Client: The target is Muscle-specific 20, from Malacalcyonacea: MAVENAEWEQTAREWIETVGGFKLGSDSLQHELKNGIALCNFINALQPGSVQKVSKLPGPFNQMENIKAFLDAVEKYGLAKEDTFVTVDLFEGRNMKQVIRTIYAIGRKAQEKNAPYPPLGPRESKENRRDFTKEQLEAGKHVVAMRF

The starting nanobody, numbered straight along its chain, is: QVQLVESGGGLVQAGGSLRLSCAASGRTSSIKVVGWFRQAPGKEREFVAAIDWPSDSTYYADSVKGRFTISRDNAKNTVYLQMNSLKPEDTAVYYCAAKLTYLGPLTDPKRYDYWGQGTQVTVSS

Computed backbone of the complex, before any changes:
């Protein structure tokens, strides 16, 4: 399974910001998403009511419950289990590739549903335009790793 | 610091066509998205179409998809809305608007920073 570069992660970060209507901080994507709040707000922007309670309380239990609620909402949004991650992939940073792959899969689903956002992918000028390739998207499909 | 001027509105028979123009001036390099909205009497302003300024990617409301085409002339900083197969339900004041960030949905008028004055489109039976 291909490992993505910084551009792949940055593209996912920017799309979350676009959809959610907020800016993430400057730390790693894992750190910025770890508490689950941004992800819950992001999926609620795509499909209102998807996560009814988002805890802002600190502590691993509340943060992991936010991530679990996000994952449940993502499945209801229409993603297959193969395209999702498990809580520790994000919370402990064990598989951020799968987290990013999940964001891309949500982007494909949103495009199928005609969501009112620009499609997931880099913004290019006409002189430097290219489509985001199937290979770049499929490179996120990978065999991995471990669980709690 | 972005000015938008719409033109091209008018009266047209159902089934007819009309092309609206939105000329942008000022700090146009700041624009990320230009959108068209419309407002019929007694109704809220509704999203019609949008174009991403750098890439020319386009987006349409379901009610106009397949009938309307948004496009841009790079040299003239002008956005067009080609409206075909017009229906009486398309009667409205049409506004163009400029969005300076990508934050939030393309369909939310509160996310657009600059607005034109509007142009009337009337579709008769």
């Amino acid at each position: 399974m291909a490992v993505e570069n910084a551009e792949w992660e940055q593209t996912a970060r920017e799309w979350i910001e676009t959809v959610g209507g907020f800016k993430l901080g400057s730390d790693s994507l894992q750190h910025e998403l770890k508490n689950g709040i941004a992800l819950c707000n992001f999926i609620n922007a795509l499909q209102p009511g998807s996560v009814q309670k988002v805890s802002k309380l600190p502590g691993p239990f509340n943060q992991m419950e936010n991530i679990k609620a996000f994952l449940d909402a993502v499945e209801k949004y229409g993603l297959a289990k193969e395209d999702t991650f498990v809580t520790v992939d994000l919370f402990e940073g064990r598989n951020m590739k799968q987290v990013i792959r999940t964001i891309y899969a949500i982007g494909r689903k949103a495009q199928e549903k005609n969501a009112p956002y620009p499609p997931l992918g880099p913004r290019e000028s006409k002189e430097n335009r290219r489509d985001f390739t199937k290979e770049q998207l499929e490179a996120g499909k990978h065999v991995v790793a471990m669980r709690f | 610091q972005v000015q938008l001027v719409e033109s091209g509105g008018g009266l047209v028979q159902a089934g007819g066509s009309l092309r609206l123009s939105c000329a942008a001036s000022g700090r146009t390099s700041s624009i990320k998205v230009v959108g068209w909205f419309r407002q019929a009497p007694g109704k809220e302003r509704e999203f019609v179409a949008a174009i991403d300024w750098p890439s020319d990617s386009t987006y349409y409301a379901d009610s106009v998809k397949g009938r309307f085409t948004i496009s841009r002339d790079n040299a003239k900083n002008t956005v067009y809305l080609q409206m075909n197969s017009l229906k009486p339900e398309d009667t409205a004041v049409y506004y163009c608007a400029a969005k300076l960030t990508y934050l939030g949905p393309l369909t939310d008028p509160k996310r657009y920073d600059y607005w034109g004055q509007g142009t009337q489109v009337t579709v008769s039976s």

Consultant: Every structure and binding effect discussed here is inferred by computation, not observed in an experiment.

Client: Describe the change in predicted affinity resulting from L103F, in the binder's CDR3.

Consultant: Predicted affinity falls. The swap replaces a branched aliphatic side chain with a larger aromatic one. Neither version settles into a reliable position on the target, so contacts cannot explain the drop. The starting design remains the parent, the best so far and the basis for the next round.

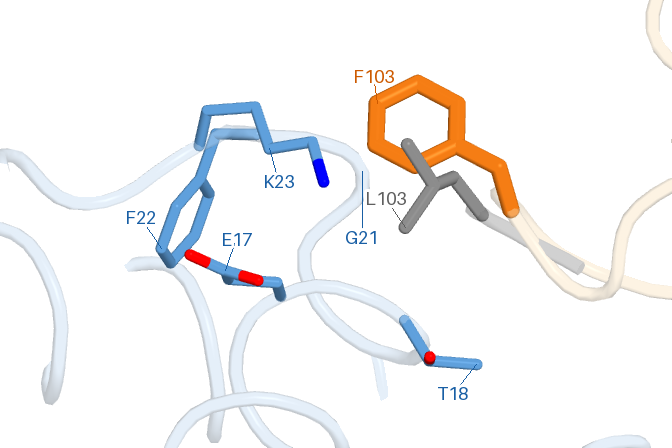
L103F near target E17, T18, G21, F22 and K23, with the old side chain in gray, the new one in orange and target residues in blue. In every panel, a dashed line is a polar contact in that particular model; the text counts only contacts that most of the models share.

Client: Is binding to the target diminished in the L103I variant?

Consultant: Yes, predicted binding is diminished. Isoleucine keeps leucine's size and hydrophobicity but branches closer to the backbone. Shape may therefore matter here, although the placement on the target is still too uncertain to show why. L103 stays.

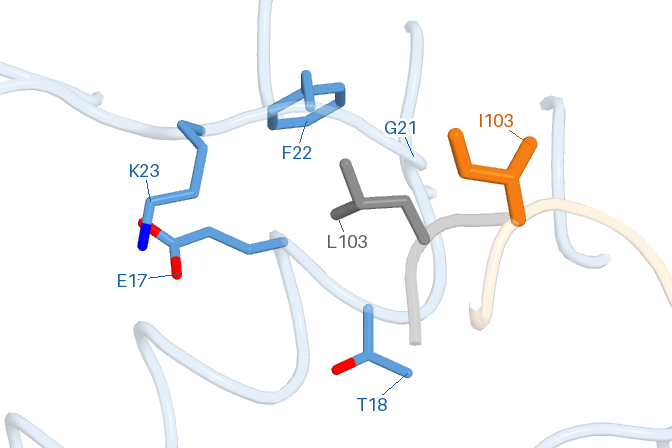
L103I, with target E17, T18, G21, F22 and K23.

Client: Is this binder improved by G104D, next along the loop?

Consultant: It appears not; predicted binding worsens. Aspartate adds a negative charge and restricts a backbone that glycine leaves flexible. Either could be costly, but with no dependable pose before or after, the cause is open. We keep G104.

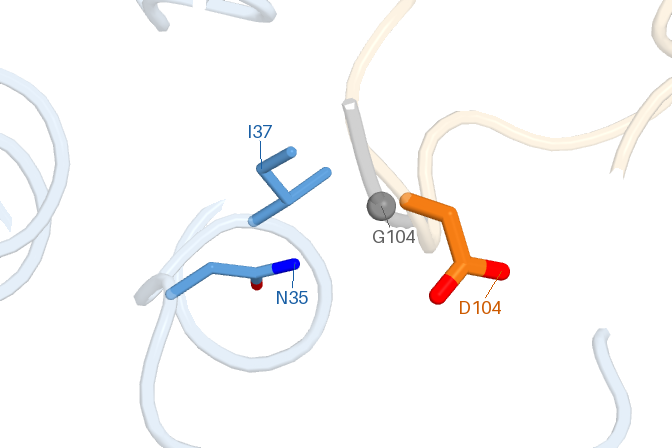
G104D, with the old binder laid onto the new pose, near target N35 and I37.

Client: What change in predicted affinity results from R111E, also in CDR3?

Consultant: Predicted affinity falls. The swap turns a positive side chain into a shorter, negative one. The binder still has no well-defined position, so I cannot point to a broken salt bridge or a new repulsion. The parent is unchanged.

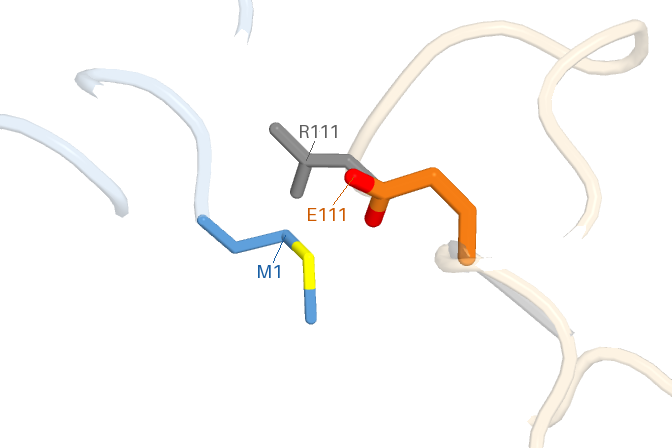
R111E, with the old binder laid onto the new pose, near target M1.

Client: Is binding diminished by V33A, in CDR1?

Consultant: No; it is predicted to be enhanced. The binder now takes up a credible pose, yet its A33 makes no consistent contact with the target. The benefit is presumably indirect: a smaller side chain may let the neighboring loops settle differently. The V33A design becomes the parent.

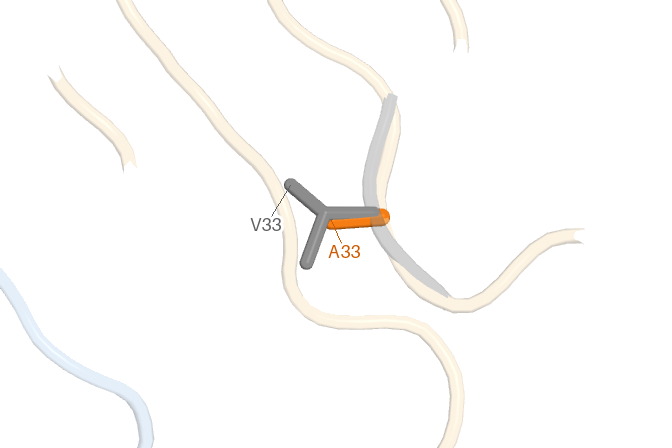
V33A, with the old binder laid onto the new pose and no target residue close enough to draw.

Client: Is this new parent improved by L103I?

Consultant: It appears not; predicted binding worsens sharply. In the parent, the binder's L103 rests against target E17, G21 and K23, and with isoleucine the pose as a whole becomes unreliable. Leucine can lie along a glycine and the carbon portions of charged side chains, and I infer that moving its branch spoils that fit. L103 is retained.

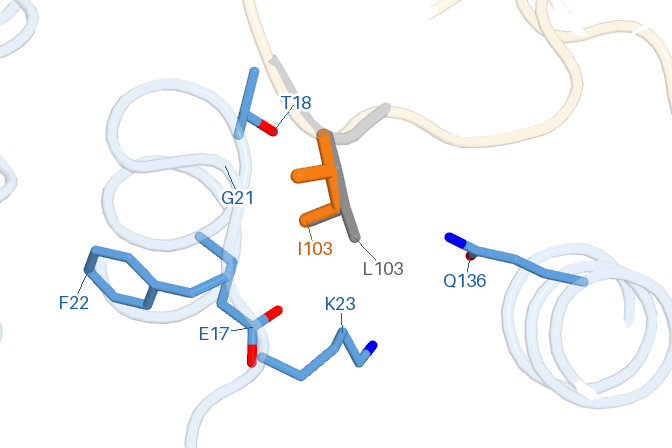
L103I, with the variant laid onto the earlier design's pose, near target E17, T18, G21, F22, K23 and Q136.

Client: Describe what L100I, earlier in CDR3, does to predicted affinity.

Consultant: Predicted affinity holds roughly steady. The pose moves, but neither leucine nor isoleucine keeps a lasting hold on the target. Such a modest change of shape seems tolerable where the side chain has no target surface to match. The swap is not carried forward.

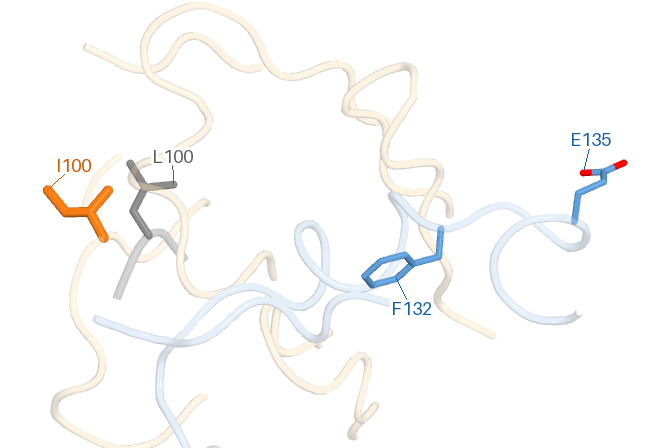
L100I, with target F132 and E135.

Client: Is binding diminished in the S57W variant, in CDR2?

Consultant: No; predicted binding is greatly enhanced. The binder's S57 touches only target P119, whereas W57 spreads across Y117, P118 and P119. A broad aromatic ring suits a proline-rich loop, because proline rings offer nonpolar faces to lie against.

The pose also adjusts. Binder Y59 moves its hydrogen bond from the backbone of target Y117 to that of N114 and gains contact with N114 and A115, while binder P54 leaves target E124. The gain may reflect both the added surface and this reseating. The parent now carries V33A and S57W.

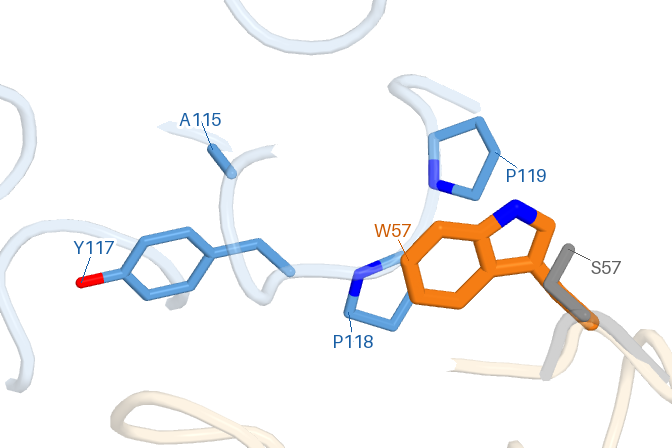
S57W, with target A115, Y117, P118 and P119.

Client: Is this binder improved by L106S, in CDR3?

Consultant: It appears not; predicted binding becomes much worse. The binder's L106 leans on target P118 and forms a backbone-to-backbone hydrogen bond with P116. With serine, no trustworthy pose remains. Serine could in principle make the same backbone bond, so the likelier loss is the nonpolar bulk that covers P118 and may hold the loop in place. L106 stays.

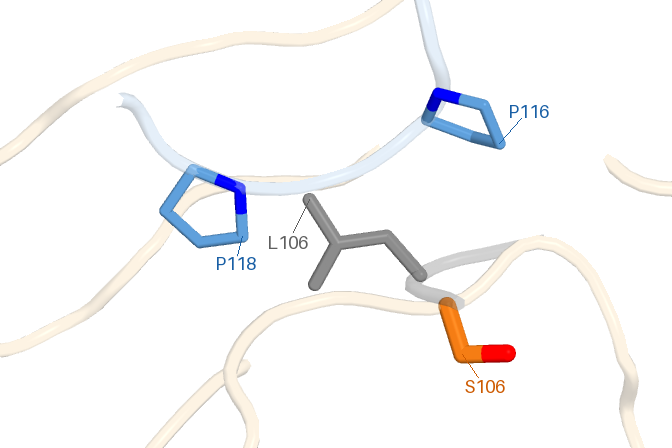
L106S, with the variant laid onto the earlier design's pose, beside target P116 and P118.

Client: How does predicted affinity change with T107I?

Consultant: Predicted affinity falls steeply. The binder's T107 sits against target P116, and the isoleucine variant loses its defined placement. Both residues branch near the backbone, but isoleucine is larger and lacks the hydroxyl. Added hydrophobicity is apparently not enough to suit this proline, and we keep threonine.

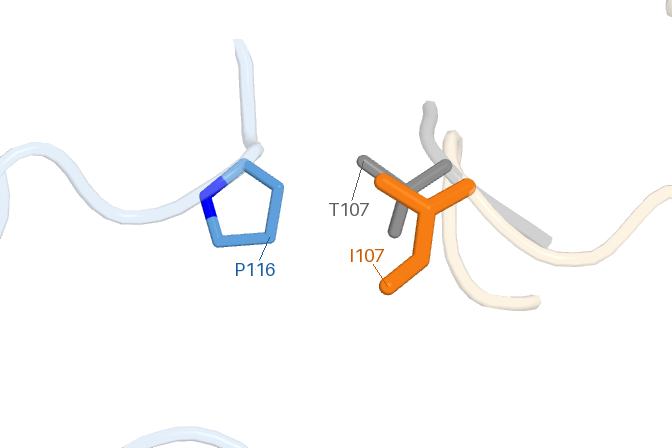
T107I, with the variant laid onto the earlier design's pose, beside target P116.

Client: Is binding diminished with T107W at the same position?

Consultant: Yes, it is predicted to be greatly diminished. Again the parent's contact with target P116 gives way to an uncertain pose. Both replacements add bulk and remove the hydroxyl, so the site may be cramped, or the hydroxyl may support the loop; these variants cannot separate the two. T107 remains.

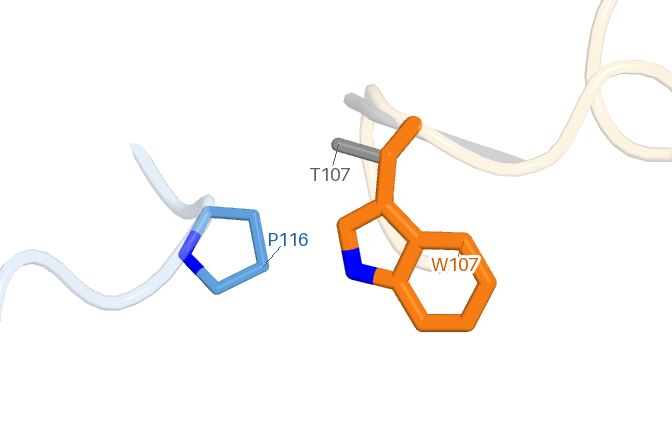
T107W, with the variant laid onto the earlier design's pose, beside target P116.

Client: Is this binder improved by L103Y?

Consultant: It appears not; predicted binding worsens considerably. The binder shifts, and its Y103 still meets target E17 and G21 but loses leucine's contact with K23. Taken with the phenylalanine and isoleucine results, this suggests a surface that favors leucine's particular shape over either a ring or a different branching. The parent stands.

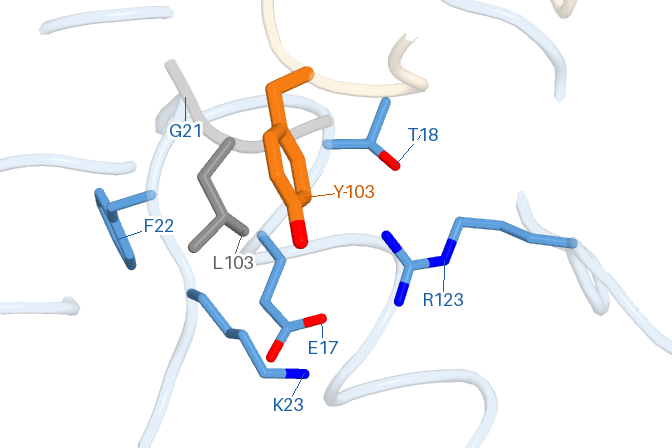
L103Y, with target E17, T18, G21, F22, K23 and R123.

Client: Describe the change in predicted affinity from R111K.

Consultant: Predicted affinity falls a long way. The binder's R111 only grazes target G21, yet with lysine the pose is no longer dependable. So faint a contact does not explain the result. Since glutamate also fares poorly and lysine preserves the charge, arginine's own hydrogen-bonding group may help organize CDR3. R111 is kept.

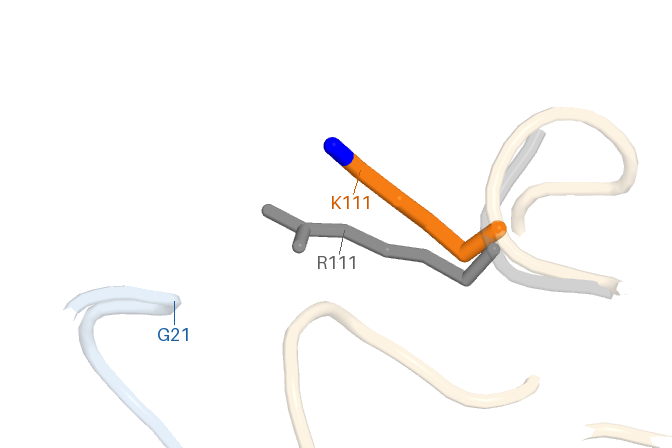
R111K, with the variant laid onto the earlier design's pose, near target G21.

Client: Is binding diminished in the Y59Q variant, in CDR2?

Consultant: Yes, heavily diminished in the prediction. The binder's Y59 lies along target N114, A115 and P116 and hydrogen-bonds to the N114 backbone. Q59 retains only the P116 contact. Glutamine can form hydrogen bonds, but it seems to lack the reach and flat surface that let tyrosine both cover this loop and bond to it. Y59 stays.

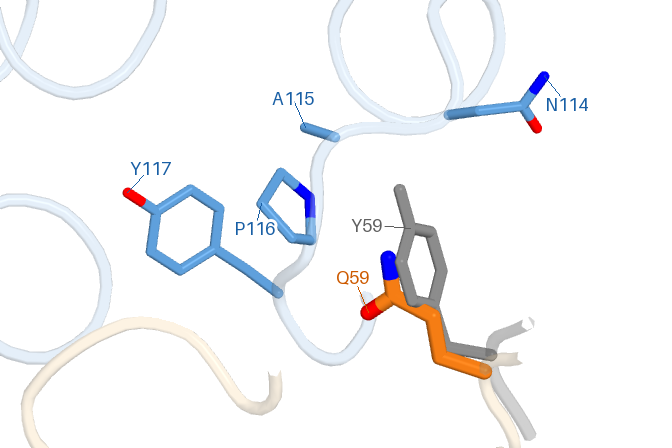
Y59Q, with target N114, A115, P116 and Y117.

Client: Is this binder improved by D56G, also in CDR2?

Consultant: It appears so; predicted binding strengthens. The pose shifts, though neither D56 nor G56 has a persistent contact with the target, so direct contacts do not account for the gain. Glycine may ease the turn beside the binder's W57, or removing the charge may help. The parent now combines V33A, D56G and S57W.

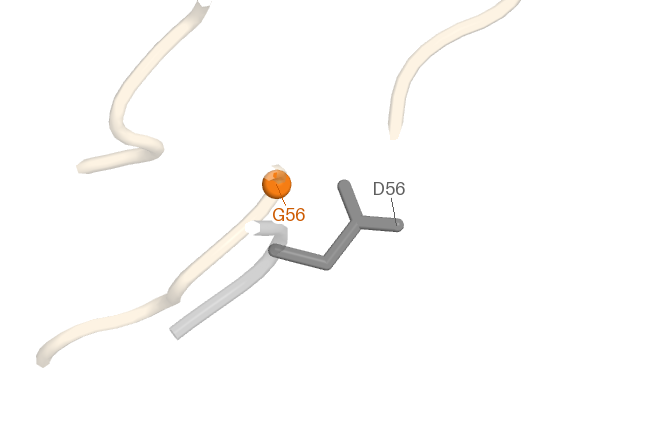
D56G, with no target residue close enough to draw.

Client: What happens to predicted affinity with W57N?

Consultant: Predicted affinity falls sharply. Where W57 covers target Y117, P118 and P119, N57 merely brushes target Q111 and P119. The binder shifts: its Y59 hydrogen bond moves from the N114 backbone to that of Y117, its L103 leaves target F22, and its P105 leaves P116.

New contacts from binder S55 to target P119 and binder L106 to target P116 do not compensate. Like serine, asparagine is small and polar, which supports the inference that this spot wants a broad nonpolar face. We keep W57.

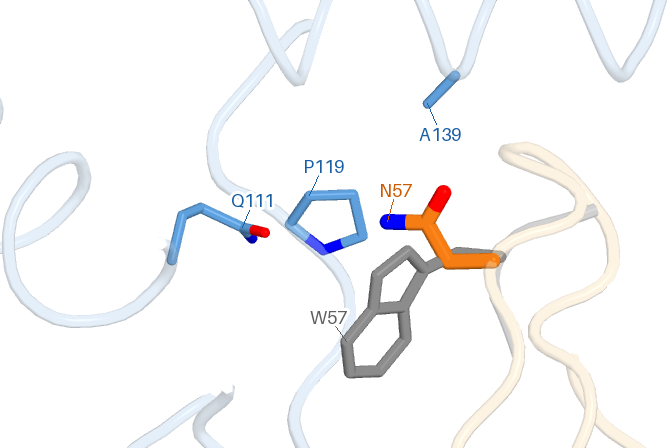
W57N, with the old binder laid onto the new pose, near target Q111, P119 and A139.

Client: Is binding diminished by W53L, in the same loop?

Consultant: No, predicted binding is essentially undiminished. Neither the binder's W53 nor its replacement engages the target consistently, which probably explains why losing the large ring matters so little. A tryptophan's value seems to depend on what it faces. With no clear gain, the parent keeps W53.

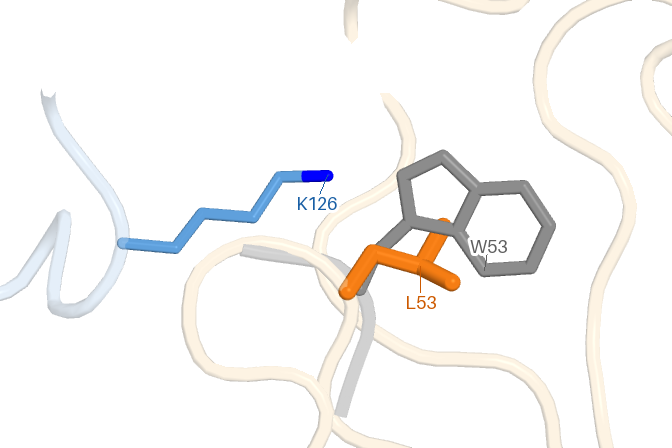
W53L, with target K126.

Client: Is this binder improved by Y59V?

Consultant: It appears not; predicted binding worsens. Like glutamine, valine keeps the contact with target P116 but gives up N114, A115 and the backbone hydrogen bond. As the pose shifts, binder W57 trades its packing against target Y117 for a hydrogen bond to that residue's backbone and a contact with target Q111. Both replacements suggest that position 59 benefits from tyrosine's ring and hydroxyl, though neither isolates one from the other. Y59 is retained.

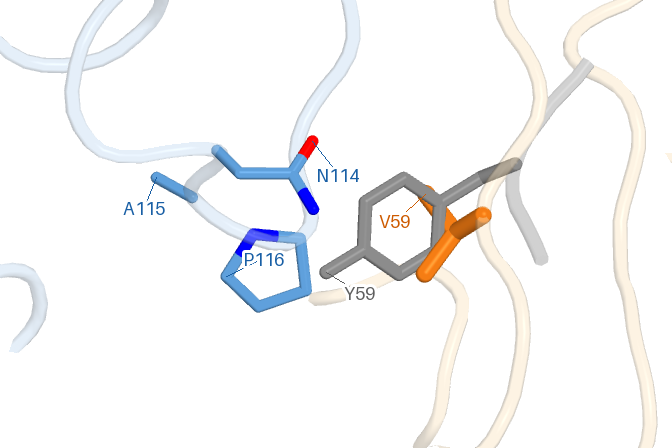
Y59V, with target N114, A115 and P116.

Client: Which design comes out best overall?

Consultant: The one carrying V33A, D56G and S57W. It is predicted to bind far better than the start, and its interface is modelled with confidence. Its sequence is: QVQLVESGGGLVQAGGSLRLSCAASGRTSSIKAVGWFRQAPGKEREFVAAIDWPSGWTYYADSVKGRFTISRDNAKNTVYLQMNSLKPEDTAVYYCAAKLTYLGPLTDPKRYDYWGQGTQVTVSS

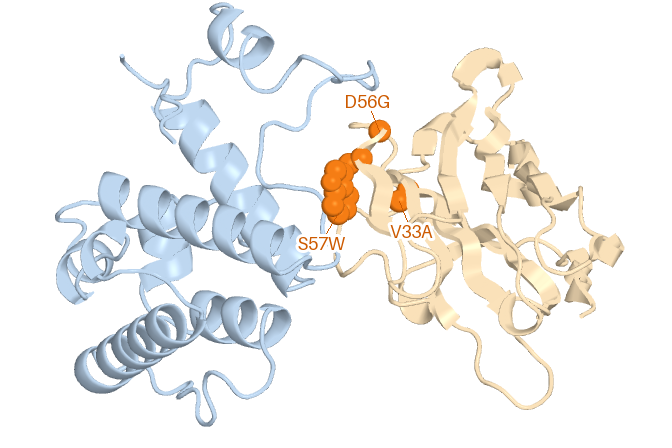
The whole final complex, with the target in pale blue, the binder in pale orange and side chains that differ from the start as orange spheres.

Client: What does this target want from a binder?

Consultant: The predictions favor covering the target's proline-rich loop, N114 to P119, with aromatic and nonpolar side chains. On the binder, that means a broad tryptophan at 57 over Y117, P118 and P119, and a tyrosine at 59 spanning N114 to P116 and bonding to the N114 backbone. From CDR3, P105 meets P116 and Y117, L106 covers P118 and bonds to P116 through its backbone, and a compact T107 rests on P116.

Around the target's helix at E17 and T18, they favor binder L103, fitted against E17, G21, F22 and K23, and G104, whose backbone bonds to that of T18. Binder Y102 hydrogen-bonds to E17 and touches T18 and R123, while binder D52 contacts P118 and forms a salt bridge with R123. No swap tests D52, Y102 or P105, so their roles rest on the modelled structure alone.

Away from direct contact, the predictions favor a small alanine at binder position 33, glycine at 56 and the original arginine at 111. They argue against small polar residues at 57 or 106, glutamine or valine at 59, aromatic rings or isoleucine at 103, aspartate at 104, and bulkier hydrophobic side chains at 107.